# Fitting an antibody Fv to a FluMu N-terminal domain

The chemical problem at this site is that greasy and charged groups sit side by side. A helix and several strands present leucine, phenylalanine, alanine and valine among acidic and basic residues, so a binder has to cover nonpolar surface without stranding charges away from water. The target is the Mu-like prophage FluMu N-terminal domain-containing protein from Acetobacter.

Target sequence: MATPPKKPEIDPALEDAKKAFEGSVAVTSNGHDCVVRPGEIIVICRDPGFRRAGIEHKAMKVYKPGELKKHQLETLRTEPKLEIIEVG

Starting Fv: VH: QITLKESGPTLVKPTQTLTLTCTFSGFSLSNPYLKVSWIRQPPGKALEWLASINHLSNVFNNPSLKSRLTVTKDTSKNQVVLTMTNMDPVDTATYYCARIISILGIPMGLHVWGQGTLVTVSS VL: DIQMTQSPSSLSTSVGDRVTITCRASQGFRNNLAWYQQKPGKAPKLLIYANDILLSGVASRFSGSGSGTDFTFTISSLQPEDVATYFCQQRSLGILTFGQGTKLEIK

Predicted starting complex, target first:
Amino acid sequence: MATPPKKPEIDPALEDAKKAFEGSVAVTSNGHDCVVRPGEIIVICRDPGFRRAGIEHKAMKVYKPGELKKHQLETLRTEPKLEIIEVG
Amino acid sequence: QITLKESGPTLVKPTQTLTLTCTFSGFSLSNPYLKVSWIRQPPGKALEWLASINHLSNVFNNPSLKSRLTVTKDTSKNQVVLTMTNMDPVDTATYYCARIISILGIPMGLHVWGQGTLVTVSS
Amino acid sequence: DIQMTQSPSSLSTSVGDRVTITCRASQGFRNNLAWYQQKPGKAPKLLIYANDILLSGVASRFSGSGSGTDFTFTISSLQPEDVATYFCQQRSLGILTFGQGTKLEIK
């Protein structure tokens, strides 16, 4: 009975995490960092405390799918003080 | 599988320097996803993060303790070493080392912990 | 400085009950909260990371939710082996901060 070829050592927890975060991006802004998953929305505001669409905006916030109502997102997309990044 | 074990003295006198060693089995410290933290827990109290070191030997320290902490890595022995100066009875705690799991270089959590070692600081 | 306020500090309830523990961060715009279980005399065990991702091999009765500054840990149906202290943890600006813990007991 032949033994299979040896494979590189694999950390199962790391492999599960890689799958859970497939398609994600790393974001670093002003010394803060996070991982942003597909379907999440990053809102960046150069003027923290600015209010728009019923939200007091931080320098950066990540929103989960559905956390922003459709009408809120439409309003935010048109706001010159905000950068909106939708992770695909 | 990765296992970690803390070793070092269990009794230290006030003003002395504590040196603890974390020894790894199962994976290499040169693994680019392997980052290590030192954490302590006084009896019955909350966990307190002390320091972290990554595969490139860059160290992050708890700002309130930074002048007292040194963390180094010996890849040939698969060891990480914590040194904490000027020990005081309030530093009595169980000391742990733990492996950080990271995604895209960003720490997500402390996945594998050593069993911990109780260090008592008293006269 | 990020501060983590965890509540309640202790909780006593019955097997089969739903358990809810909350953490509030003094700052938040991140998705990197973790939850740990610690049984007496043992090292903490990671259950949940990235706010709501269950570590492989952890029982499905455990879950996490929340974003921003308010986070919730839930045990859907408490089991006897779940008696432990639970901690939340956030990372910001390279600093790891733990909640003070919630001691969970069975009546």

All structures and binding effects here are model predictions, and experiments might show otherwise. Numbering is sequential along each chain. Binder residues carry a VH or VL label, and unlabelled ones belong to the target. Each variant is made from, and compared with, the baseline, meaning the best design so far.

## CDR-H3 and its neighbouring loops

The first variant combines VH F27R and VH I103V, and predicted affinity roughly matches the baseline. In CDR-H1, arginine keeps phenylalanine's contact with E9 but loses D11. In CDR-H3, the shorter valine still reaches F21 and V35 but misses A17, and VH Y33 also leaves the target helix. These losses appear tolerable, but the starting design stays.

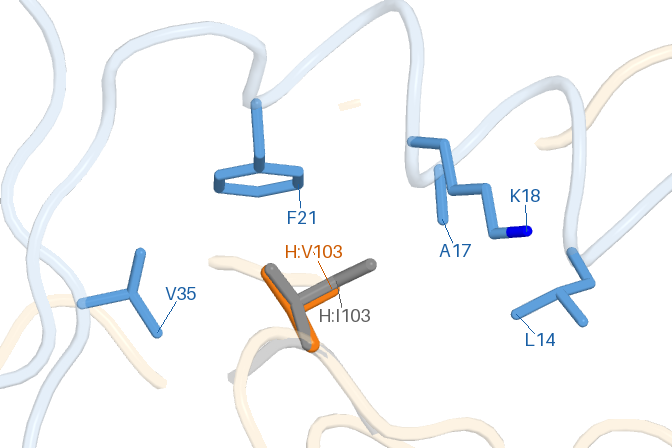
VH I103V, with the old side chain gray, the new one orange, and target residues including A17, F21 and V35 blue. Each close-up shows one of several predicted models, with close polar atoms joined by dashes; the text follows the consensus of the predictions, so the two can differ.

Following VH I103L and VL R91Y, the complex shows essentially unchanged predicted binding. Leucine holds A17 and F21 while trading V35 for K18. The CDR-L3 tyrosine gives up arginine's salt bridge to D33, which suggests the bridge is dispensable, unless the leucine compensates.

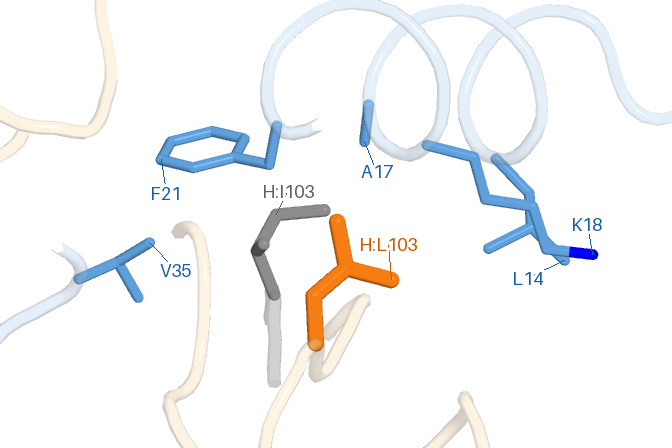
VH I103L beside target L14, A17, K18, F21 and V35.

So here's the deal with VL S92Y: it is predicted to bind about the same. Serine only grazes H32, whereas tyrosine rests against it. Elsewhere, VL R30 gains a salt bridge to E40 but approaches the positive R37, and VH Y33 loses K18, so gains and losses may cancel.

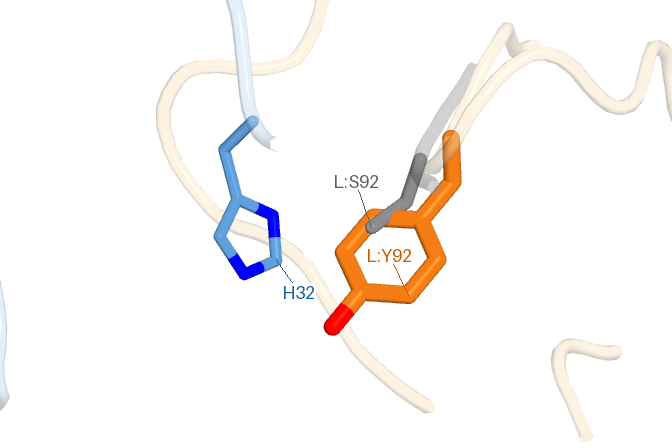
VL S92Y beside target H32.

If VH R99S and VH L104V are made, binding is likely to be poorer. Serine cannot replace arginine's salt bridge to D11, and valine loses leucine's hold on S24, V25 and A26. The pose shifts, plausibly because CDR-H3 has lost both a charged and a nonpolar anchor, though their shares cannot be separated.

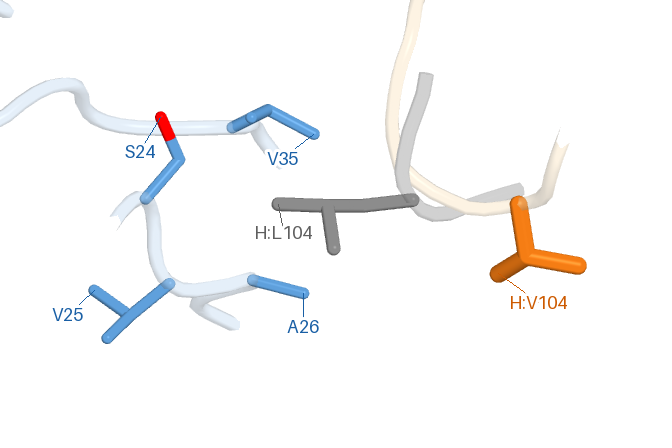
VH L104V with target S24, V25, A26 and V35.

With VH R99K and VH I101K, the binder is expected to bind far less tightly. In the baseline, the arginine pairs with D11 and the isoleucine covers A13 and L14. Putting a charge against that nonpolar helix face could be costly, but the variant has no reliable modelled pose to check this against.

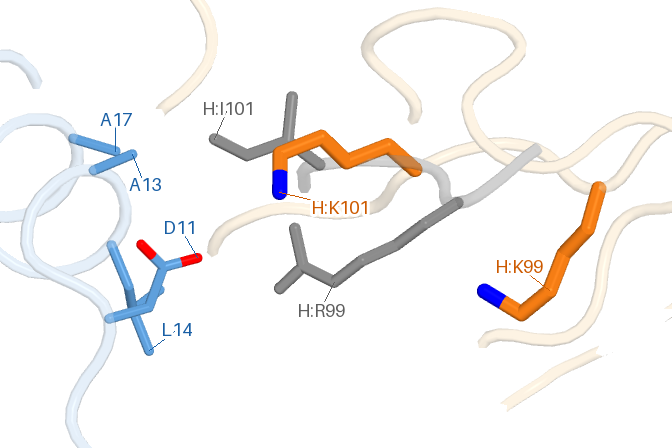
VH R99K and VH I101K with target D11, A13, L14 and A17.

## Around the target helix and the H32 strand

The next variant pairs VH K35G with VL Q27M, and predicted affinity rises. Neither lysine nor glycine at VH 35 makes steady target contact. The methionine just brushes H32, where glutamine made no lasting contact, and VL S92 gains a hydrogen bond to H32. These contacts explain little, and an indirect effect on loop shape is possible. Both changes enter the baseline.

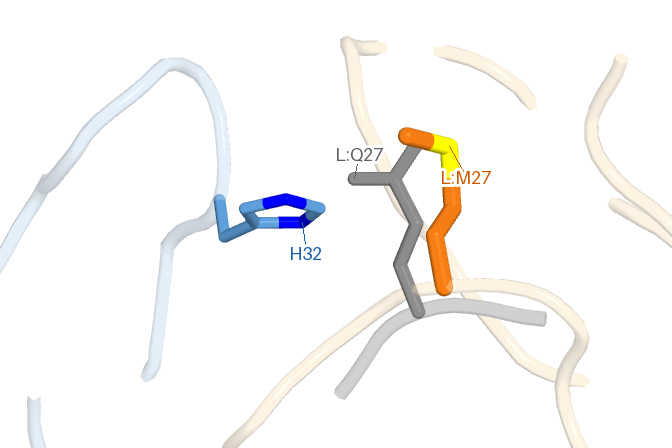
VL Q27M near target H32, with the old binder laid onto the new pose.

After VH I101V and VL R91Y, modelled binding is about unchanged. Valine keeps L14 but loses A13. This time the tyrosine lies against D33 and hydrogen bonds to it, perhaps substituting for the salt bridge. New backbone hydrogen bonds form along this strand, while VL S92 loses its bond to H32. Neither change is kept.

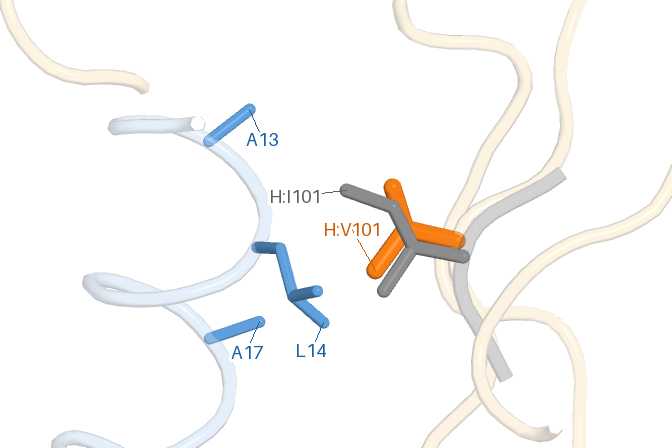
VH I101V beside target A13, L14 and A17.

Take VH H111D together with VL S92Y: this variant is predicted to bind better. Tyrosine replaces serine's hydrogen bond to H32 with packing. Aspartate gives up histidine's contact with A13 and sits near D11, a like-charge pairing that hardly explains a gain. New nonpolar contacts, VH L34 with L14 and VH I103 with V35, may help, although others disappear. The tyrosine alone was neutral on an earlier baseline, which hints at a role for the aspartate without proving it. Both are carried forward.

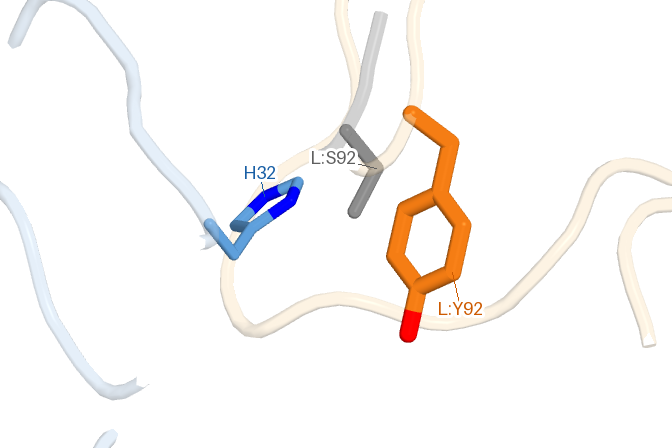
VL S92Y and target H32.

Make VH L34M and VH I106Y, and binding is likely to be much poorer. Methionine touches L14 just as leucine does. Isoleucine at VH 106 sits against A26, D33, C34 and V35; tyrosine loses C34 and adds hydrogen bonds to T28 and D33. Meanwhile VH I103 loses V35 and VH L104 loses A26. The bulky ring may disturb CDR-H3 packing by more than its hydrogen bonds repay, though the methionine could contribute.

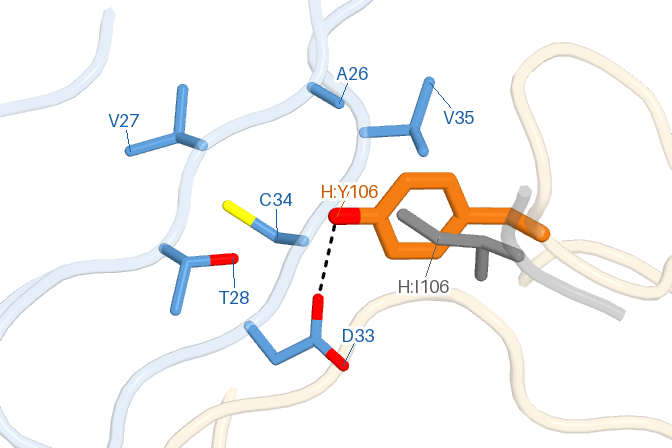
VH I106Y among target A26, T28, D33, C34 and V35.

## CDR-L1 and the target strands

With VL F29L and VL D52I, the Fv is expected to bind less tightly. Phenylalanine spans V27, H32, C34, M60 and V62, and leucine holds none of them. Isoleucine makes no steady contact and removes a negative charge at the edge of R37 and K64. VL R30 also loses its hydrogen bond to the V35 backbone. Either change could be responsible.

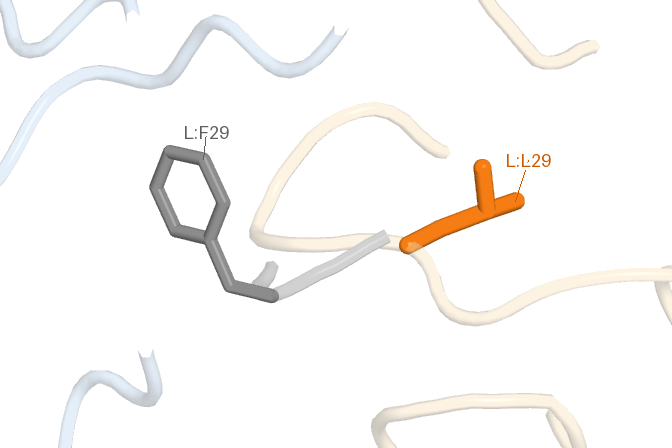
VL F29L, with the old binder laid onto the new pose.

For the variant with VL F29T and VL L93S, computed affinity is about level with the baseline. Threonine also abandons the phenylalanine's patch, and serine only skims H32, where leucine packed. VL R30 finds new partners in M60 and the S29 backbone, possibly compensating. Losing the ring is therefore not always costly, which casts some suspicion on VL D52I in the previous variant. The baseline stands.

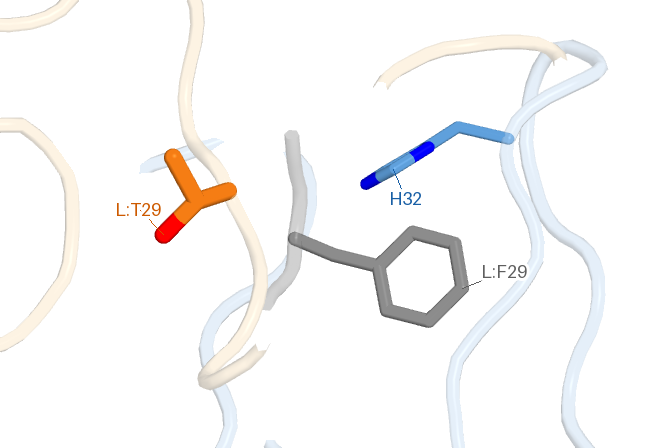
VL F29T near target H32, with the old binder laid onto the new pose.

## CDR-H3 and CDR-L2

Following VH D111R alone, the complex shows severely impaired predicted binding. You might expect arginine to welcome the nearby D11, but it settles against A13 with no salt bridge. The pose shifts, separating VH L34 from L14 and VL F29 from C34. This position may matter more for how the Fv sits than for direct charge pairing.

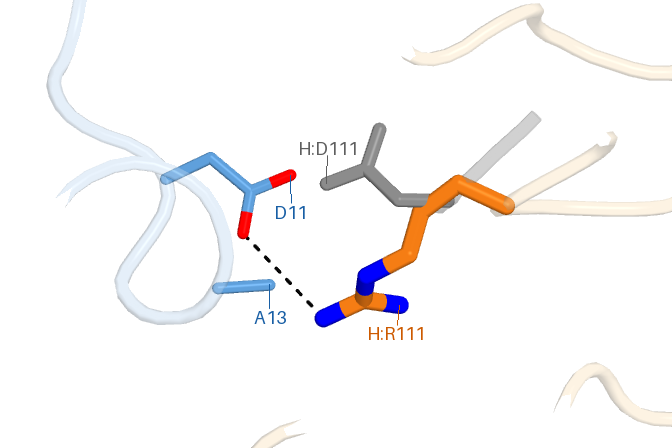
VH D111R with target D11 and A13.

Here's the deal with VL N51D: it is predicted to bind better. Asparagine has no steady target contact, while the similarly sized aspartate forms a salt bridge with K64. VL D52 also regains its bridge to R37, and VL A50 returns to F21. An acidic CDR-L2 seems to suit this basic patch, and the change joins the baseline.

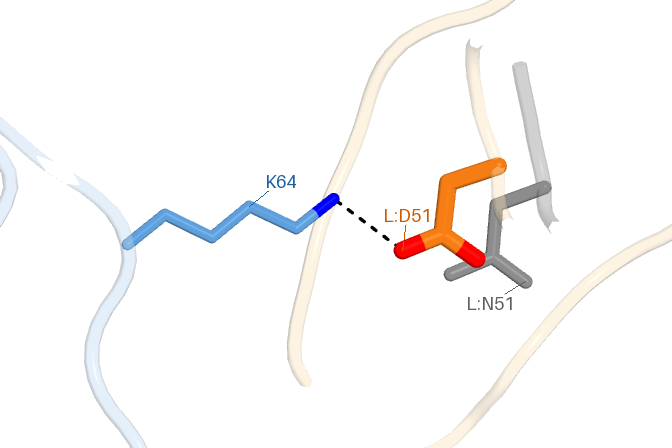
VL N51D beside target K64.

If VH L104M is made, binding is likely to be poorer. Methionine touches the same S24, V25 and A26 as leucine, so the local contacts don't explain the drop. Leucine's branched shape may fit better than a flexible chain. The effect may also travel, since VL F29 slips off V27, S29 and H32.

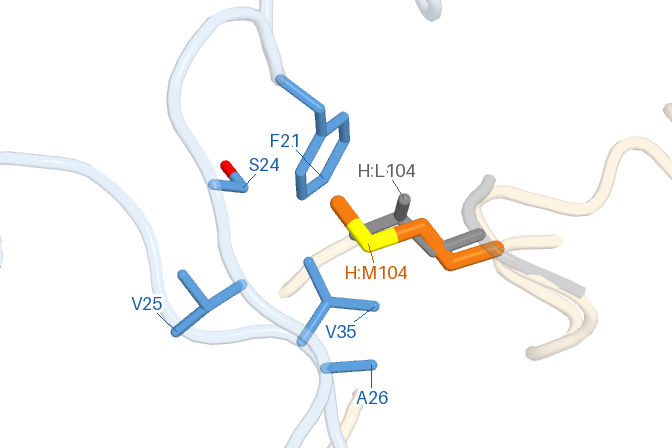
VH L104M with target F21, S24, V25, A26 and V35.

With VL D52L and VL I53L, the binder is expected to bind far less tightly. At VL 52, the salt bridge to R37 gives way to leucine lying against K64. At VL 53, leucine keeps isoleucine's F21 contact and adds R37. VL F29 also loses part of its patch. Surrounding basic residues with hydrocarbon while removing a countercharge is a plausible cause, although neither change is tested alone.

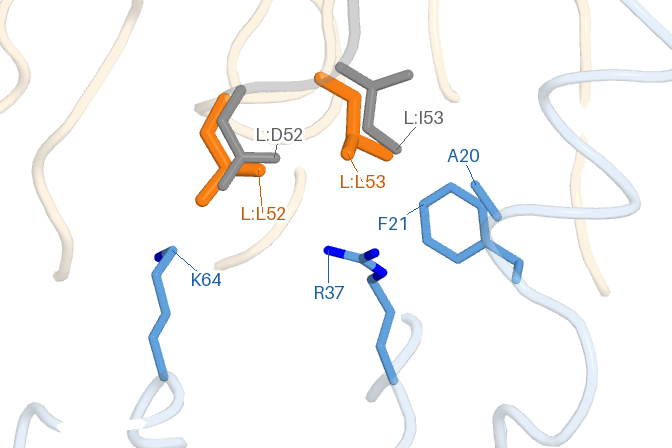
VL D52L and VL I53L with target A20, F21, R37 and K64.

## The whole interface

The best design carries VH K35G and VH H111D with VL Q27M, VL N51D and VL S92Y. It has a confidently modelled interface and is predicted to bind far better than the start.

Final Fv: VH: QITLKESGPTLVKPTQTLTLTCTFSGFSLSNPYLGVSWIRQPPGKALEWLASINHLSNVFNNPSLKSRLTVTKDTSKNQVVLTMTNMDPVDTATYYCARIISILGIPMGLDVWGQGTLVTVSS VL: DIQMTQSPSSLSTSVGDRVTITCRASMGFRNNLAWYQQKPGKAPKLLIYADDILLSGVASRFSGSGSGTDFTFTISSLQPEDVATYFCQQRYLGILTFGQGTKLEIK

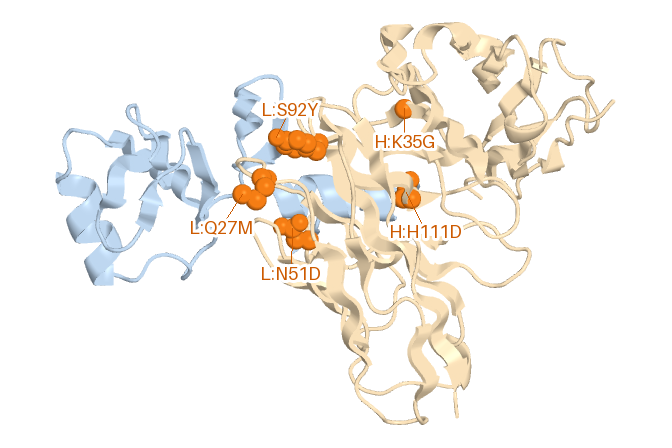
The final complex, with the target pale blue, the binder pale orange and side chains that differ from the start as orange spheres.

The predictions favor an aliphatic CDR-H3 across the helix and strands: VH I101 on A13 and L14, VH I103 on A17, F21 and V35, VH L104 on S24 through A26, and VH I106 on A26 and D33 through V35. Similar aliphatic residues appear acceptable at VH 101 and 103, while VH 104 prefers leucine. VH M108, VL Y49 and VL I53 complete the nonpolar cover around F21.

Around that core, the favored design pairs VH R99 with D11, VL D51 with K64 and VL D52 with R37, and keeps aspartate at VH 111. VL 29 and VL 91 seem more negotiable than their contacts suggest. The clearest things to avoid are arginine at VH 111 and methionine at VH 104. The paired changes also argue, less directly, against lysine at VH 101, a large aromatic at VH 106 and a hydrophobic residue at VL 52.